The target is an HPt (histidine phosphotransfer) domain-containing protein from Moritella, and the binder is a 63-residue helical minibinder.

Target sequence, possibly one domain of the protein: MNIDISDSLRHFFGRYSEERRLPLYRALVEELVNIHQQTALVDNDEKLNALKHQLKGICRYLSLALDEQINMMATLGQLHCLTDNIYGQVAAIEDEL

Starting binder: MSAEERYLSKVRSVRQEAAEESKSPDAYVAGLFVVFDLALDEDITEEEVRKAALEAVEKVESQ

Predicted complex (target, then binder):
């Protein structure tokens, strides 16, 4: 999957004042890191479903249309790759905040 | 402790419970972003943040 979410991230954070962007960003990053770390564990159907649930929620809030892509993921390894990509793009936007 | 550390401490303390109580993506994000927003206000206690976040989760799930 090769998605570019940078514009969505800029629009999302643009809704907040400068003083609130960095704390909000840090909290979002911690949540993504938490999800990313759990996707590196041994496959477990309950954990896979819980993490897909959480990632879909975050993506919907960021206005990212990824429900179908996340729904099709059958392993934590697949979800790990997606969360790694999302995290990397979120991390790359820090200097704009 | 810095303001950022106090903020993140409140977020970490409450977010786990909101996530565990949510049964849908929409409920999860509703609770999570209540935590993110209210924890920024230093006058709002950790318990007040928790109560508001869980109420947001329950409101979404009751719909």
């Amino acid at each position: 999957m090769n998605i570019d979410i940078s514009d969505s991230l800029r629009h999302f954070f643009g809704r907040y004042s400068e003083e609130r962007r960095l704390p909000l960003y840090r909290a979002l990053v911690e949540e993504l890191v938490n999800i990313h770390q759990q996707t590196a564990l041994v496959d477990n159907d309950e954990k896979l479903n819980a993490l897909k649930h959480q990632l879909k929620g975050i993506c919907r809030y960021l206005s990212l249309a990824l429900d179908e892509q996340i729904n099709m993921m059958a392993t934590l390894g697949q979800l790990h790759c997606l969360t790694d990509n999302i995290y990397g793009q979120v991390a790359a936007i820090e200097d704009e905040l | 402790m810095s303001a950022e550390e106090r903020y993140l401490s409140k977020v970490r303390s409450v977010r786990q419970e909101a996530a565990e109580e949510s049964k849908s993506p929409d409920a999860y994000v509703a609770g999570l972003f209540v935590v993110f927003d209210l924890a920024l206000d230093e006058d709002i206690t950790e318990e007040e943040v928790r109560k508001a976040a869980l109420e947001a989760v329950e409101k979404v799930e009751s719909q």

The site is mostly helical. The target offers nonpolar surface at P23, L24, A27, L28, G57, I58 and Y61, alongside charged R20, R26, E30 and E31 and polar H53 and Q54. The binder faces it with helices 1 and 2.

All structures and outcomes here are computed predictions, and real binding may differ. Each mutant is compared with its parent, the best design so far.

## Mutant 1: L8V, S24Q

Is L8V with S24Q a gain-of-affinity change?

Prediction: No, affinity falls sharply. In helix 1, L8 rests against target R26 and A27, whereas the shorter valine only grazes target E30. Lost packing may outweigh a new backbone hydrogen bond from loop residue Q24 to target H53.

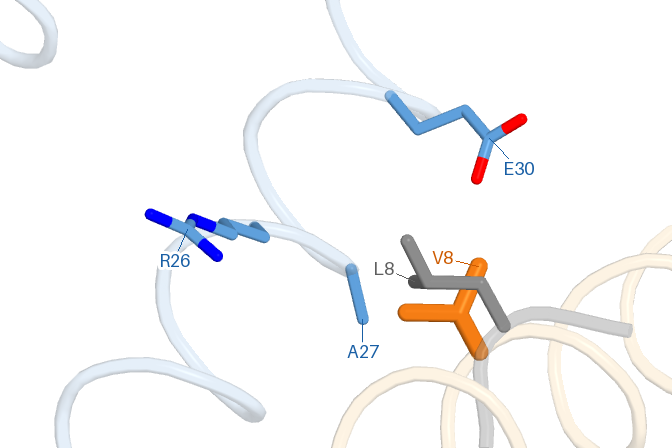
L8V near target R26, A27 and E30, with the old side chain gray, the new one orange and target residues blue. Dashes in these pictures mark polar contacts in a single prediction; the text counts only contacts that most of the models share.

## Mutant 2: Y28S, D37Q

Do Y28S and D37Q make this binder stickier?

Prediction: No, less sticky. In helix 2, Y28 hydrogen-bonds to target E31 and covers target Q54, G57 and I58, a surface serine scarcely reaches. Q37 gains hydrogen bonds to target Y16 and Y61, apparently too little compensation.

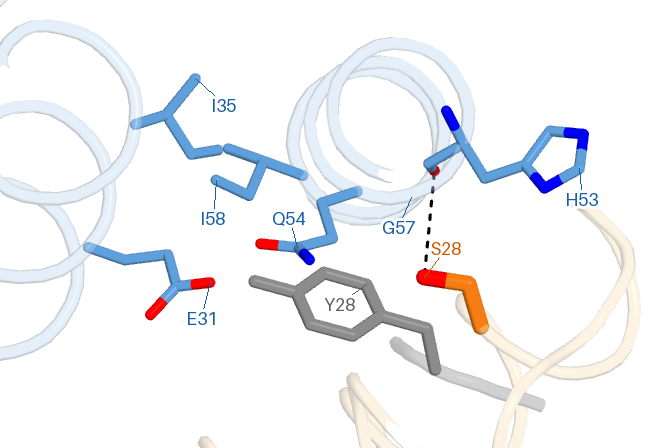
Y28S near target E31, Q54, G57 and I58.

## Mutant 3: R15K, D43E

Are R15K and D43E likely to hurt the interaction?

Prediction: No, they should help, and this mutant becomes the parent. Lysine keeps helix 1's salt bridge to target E31 without arginine's packing, while loop position 43 has no stable contact either way. These contacts do not explain the gain.

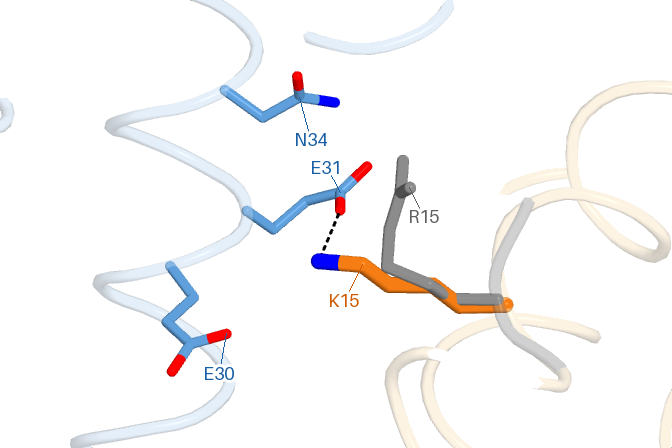
R15K near target E30, E31 and N34.

## Mutant 4: V29N, K51R

Should the V29N, K51R mutant keep, gain or lose binding?

Prediction: It gains greatly, and both mutations are carried forward. V29 in helix 2 lies against target G57 and Y61; asparagine instead hydrogen-bonds to the backbone of target H53. The binder shifts, bringing Y7 onto target L24 and P25 onto target A50. Position 51 in helix 3 makes no lasting contact, so N29 is the likelier cause, though it is not tested alone.

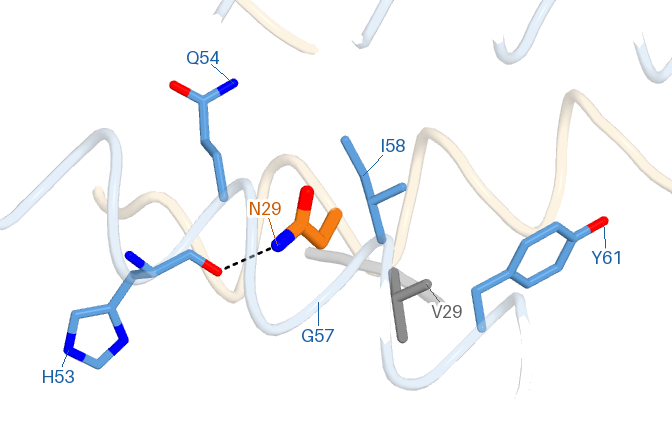
V29N near target H53, G57 and Y61.

## Mutant 5: E4I, L32N

If you tried E4I with L32N, what would you anticipate?

Prediction: A steep decline, with no reliable placement of the binder. Isoleucine cannot replace the salt bridge from E4, early in helix 1, to target R26. In helix 2, asparagine offers less nonpolar surface than L32, which leans on target E31. Either loss could matter.

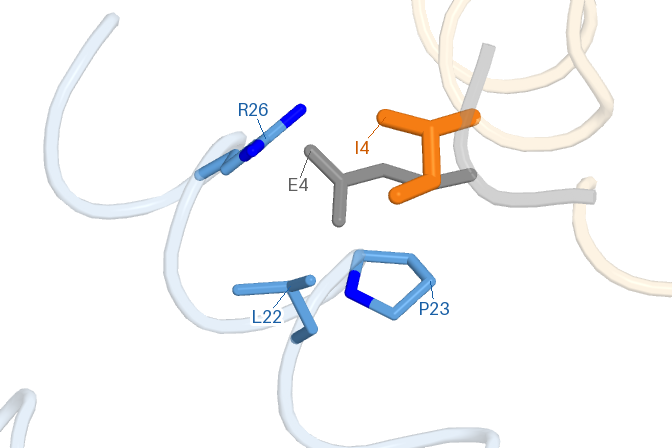
E4I near target L22, P23 and R26.

## Mutant 6: L8E, L32I

What is the binding outcome of L8E with L32I?

Prediction: A large reduction, and the binding position becomes uncertain. Glutamate puts a charge where leucine meets target R26 and A27, plausibly spoiling the packing. Isoleucine branches nearer the backbone than L32 and may fit less well against target E31.

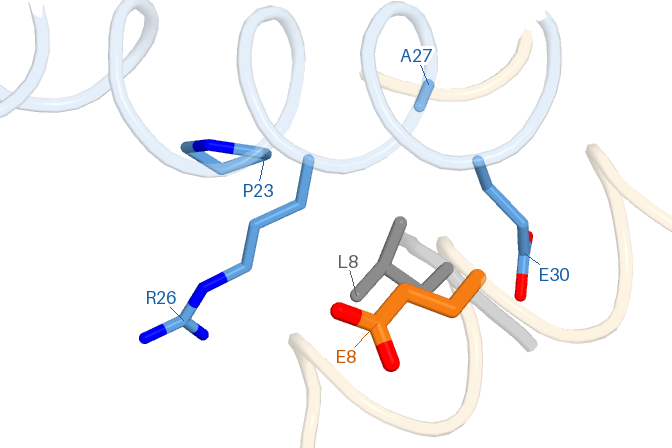
L8E near target R26, A27 and E30.

## Mutant 7: D26L, L40N

Does D26L with L40N raise affinity?

Prediction: No, affinity drops steeply, and no clear pose emerges. At opposite ends of helix 2, D26 hydrogen-bonds to target H53 and L40 nestles against target Y16 and R20. Leucine cannot make that bond and asparagine is polar, so both ends may loosen.

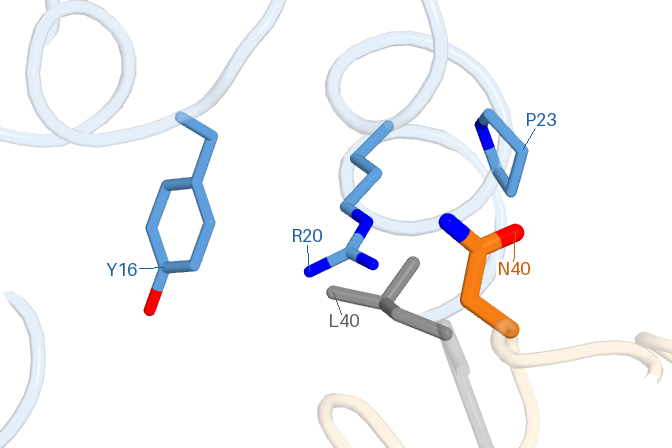
L40N near target Y16, R20 and P23.

## Mutant 8: L32S, F36Q

Is the binder stickier with L32S and F36Q?

Prediction: No, far less sticky, with no dependable pose. In helix 2, F36 sits among target L24, A27, L28 and Y61, one turn from L32. Two polar replacements probably leave this hydrophobic patch poorly covered.

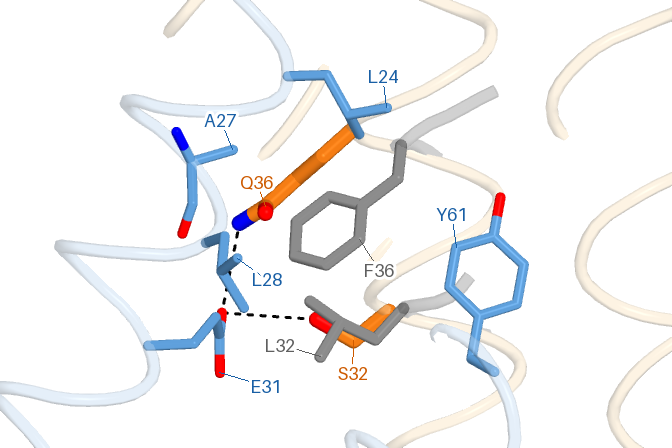
F36Q and L32S near target L24, A27, L28, E31 and Y61.

## Mutant 9: E4D, K15R

Would you expect E4D and K15R to hurt the interaction?

Prediction: Yes, severely. The shorter D4 still touches target P23 but loses the salt bridge to target R26, suggesting that reach matters as well as charge. R15 keeps the bridge to target E31, while D26 swaps target H53 for R60. Neither mutation can be blamed alone.

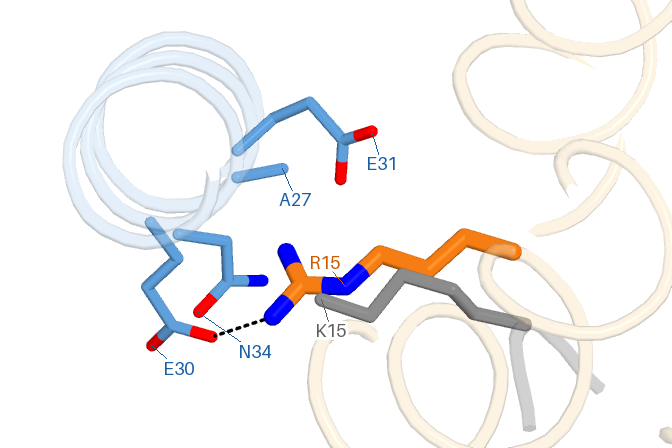
K15R near target E30, E31 and N34.

## Mutant 10: L8R, D26I

Is binding kept, gained or lost with L8R and D26I?

Prediction: Much is lost, and the binder's placement is unresolved. Arginine brings positive charge close to target R26, where repulsion is plausible. Isoleucine cannot supply D26's hydrogen bond to target H53.

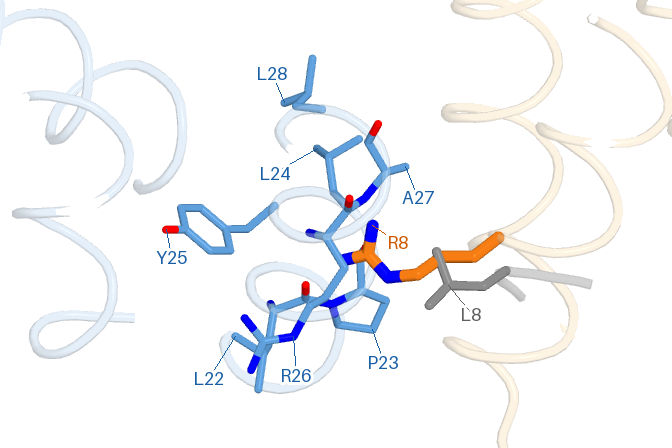
L8R laid onto the parent's pose, near target P23, R26 and A27.

## Mutant 11: Y7K, F36W

What would you anticipate from Y7K with F36W?

Prediction: A large decline, without a trustworthy pose. In helix 1, Y7 spreads over target P23, L24 and A27, a nonpolar surface that probably suits lysine poorly. Tryptophan keeps position 36 aromatic but may be too bulky.

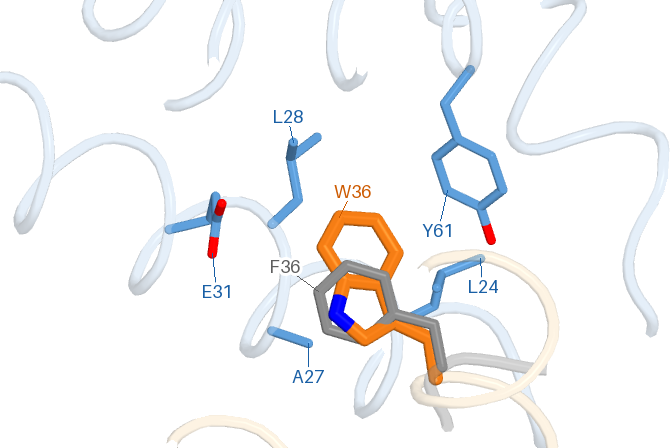
F36W near target L24, A27, L28 and Y61.

## Mutant 12: Y7W, F36D

What happens to binding with Y7W and F36D?

Prediction: A large reduction, with no convincing arrangement of the pair. Burying aspartate among target L24, A27 and L28 would mean stripping water from a charge, which is costly. The larger ring at binder position 7 may also contribute.

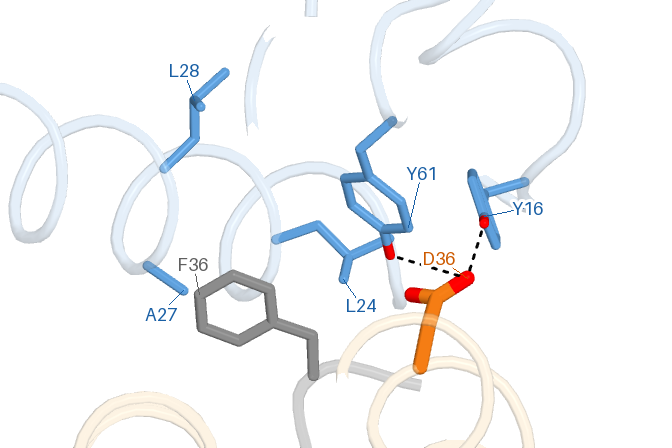
F36D near target Y16, L24, A27, L28 and Y61.

## Mutant 13: Y28R, L32F

Is Y28R with L32F a gain-of-affinity change?

Prediction: No, it reduces affinity. R28 replaces tyrosine's hydrogen bond to target E31 with a salt bridge, and F32 touches that glutamate as leucine does. However, F33 loses target I58 and F36 loses target L24, so the price may be poorer hydrophobic packing.

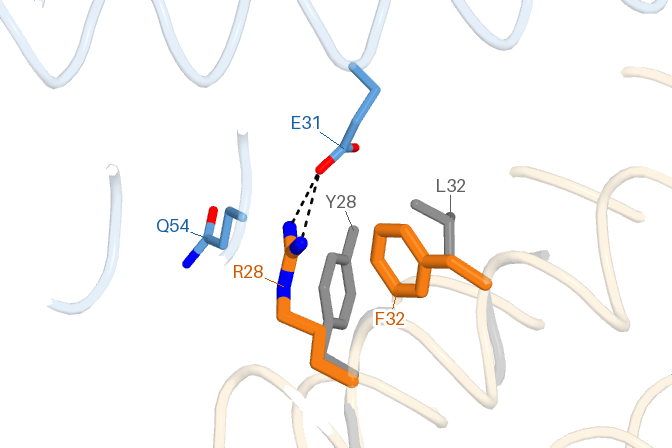
Y28R and L32F near target E31 and Q54.

## Mutant 14: V11F, F33Q

Do V11F and F33Q make the binder stickier?

Prediction: No, much less sticky. In helix 1, F11 presses on target A27, which valine only brushes. In helix 2, F33 covers target G57, I58 and Y61, but glutamine retains only Y61. The binder shifts, perhaps from added bulk, lost packing or both.

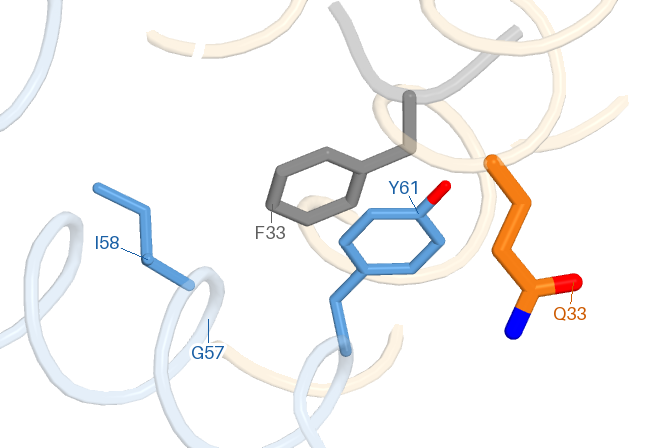
F33Q near target G57, I58 and Y61.

## Mutant 15: P25T, F36D

Is P25T with F36D likely to hurt the interaction?

Prediction: Yes, badly, leaving the pose in doubt. Aspartate again replaces the ring in the hydrophobic patch, a likely liability. Threonine may also disturb the start of helix 2, where rigid P25 meets target A50 and H53.

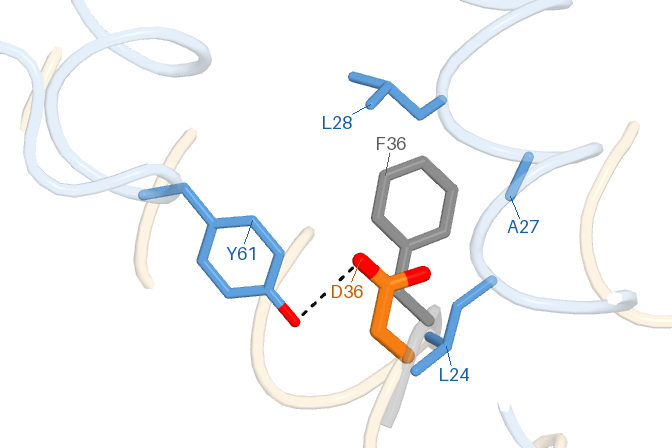
F36D near target L24, A27, L28 and Y61.

## Mutant 16: D26H, L40Y

Should the D26H, L40Y mutant keep, gain or lose binding?

Prediction: It loses a great deal. H26 gives up the hydrogen bond to target H53 and merely skims target R60. Y40 stays against target R20 and hydrogen-bonds to target E19, but leaves target Y16. The binder shifts, and its new contacts apparently fail to replace the old ones.

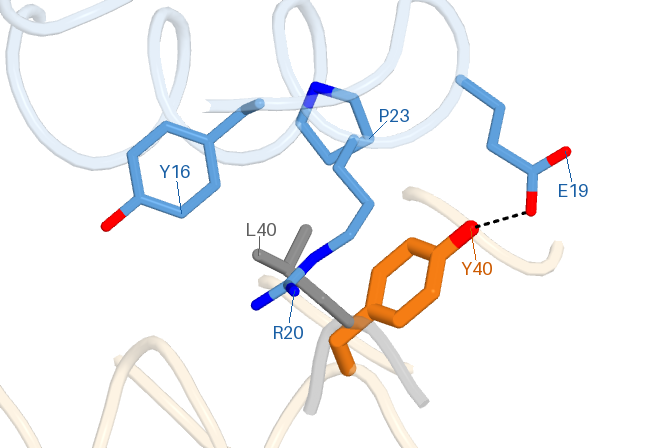
L40Y near target Y16, E19 and R20.

## Mutant 17: P25Q, F36S

If you tried P25Q with F36S, what would you expect?

Prediction: A steep decline, with no well-defined pose. Serine is probably too small and polar to fill F36's place beside target L24, A27, L28 and Y61. Flexible glutamine may also lose proline's fit against target A50 and H53.

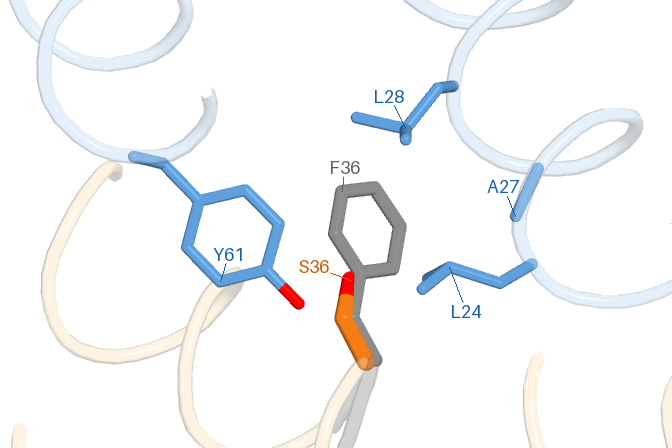
F36S laid onto the parent's pose, near target L24, A27, L28 and Y61.

## Mutant 18: A18L, E42P

What is the binding outcome of A18L with E42P?

Prediction: An improvement, and both mutations are kept. Neither position steadily touches the target before or after, so contacts offer no explanation. Leucine might support helix 1, or proline might stiffen its loop.

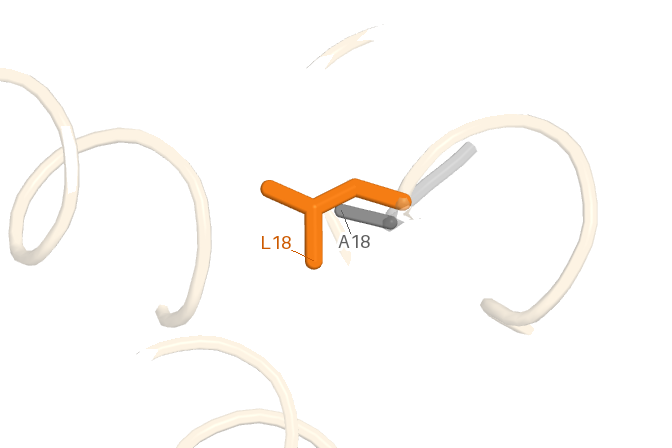
A18L, with no target residue close enough to be drawn.

## What this target wants

Mutant 18 is the best design overall, predicted to bind far better than the start. It carries R15K, A18L, V29N, E42P, D43E and K51R.

Final binder: MSAEERYLSKVRSVKQELAEESKSPDAYNAGLFVVFDLALDPEITEEEVRRAALEAVEKVESQ

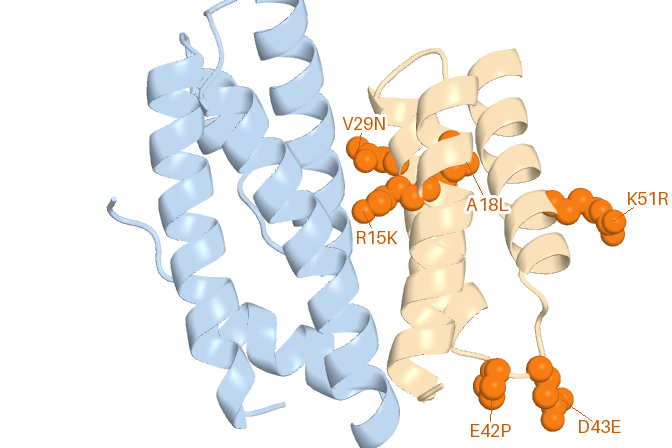
The final complex, with the target pale blue, the binder pale orange and side chains that differ from the start as orange spheres.

The predictions favor a hydrophobic center: F36 against target L24, A27, L28 and Y61, and F33 over target G57, I58 and Y61. Binder Y7, L8, P25, L32 and L40 extend that packing with aromatic or aliphatic side chains.

Around it, they favor polar groups that reach their partners. Helix 1 supplies salt bridges from E4 to target R26, R12 to target E30, and K15 to target E30 and E31. Helix 2 supplies hydrogen bonds from D26 and N29 to target H53, Y28 to target E31, and D37 to target Y16 and Y61.

Because the mutations come in pairs, each position's preference remains an inference. On balance, the predictions favor avoiding polar or charged replacements in the hydrophobic center, shorter side chains at binder positions 4, 8 and 28, and new polar contacts bought at the expense of existing packing.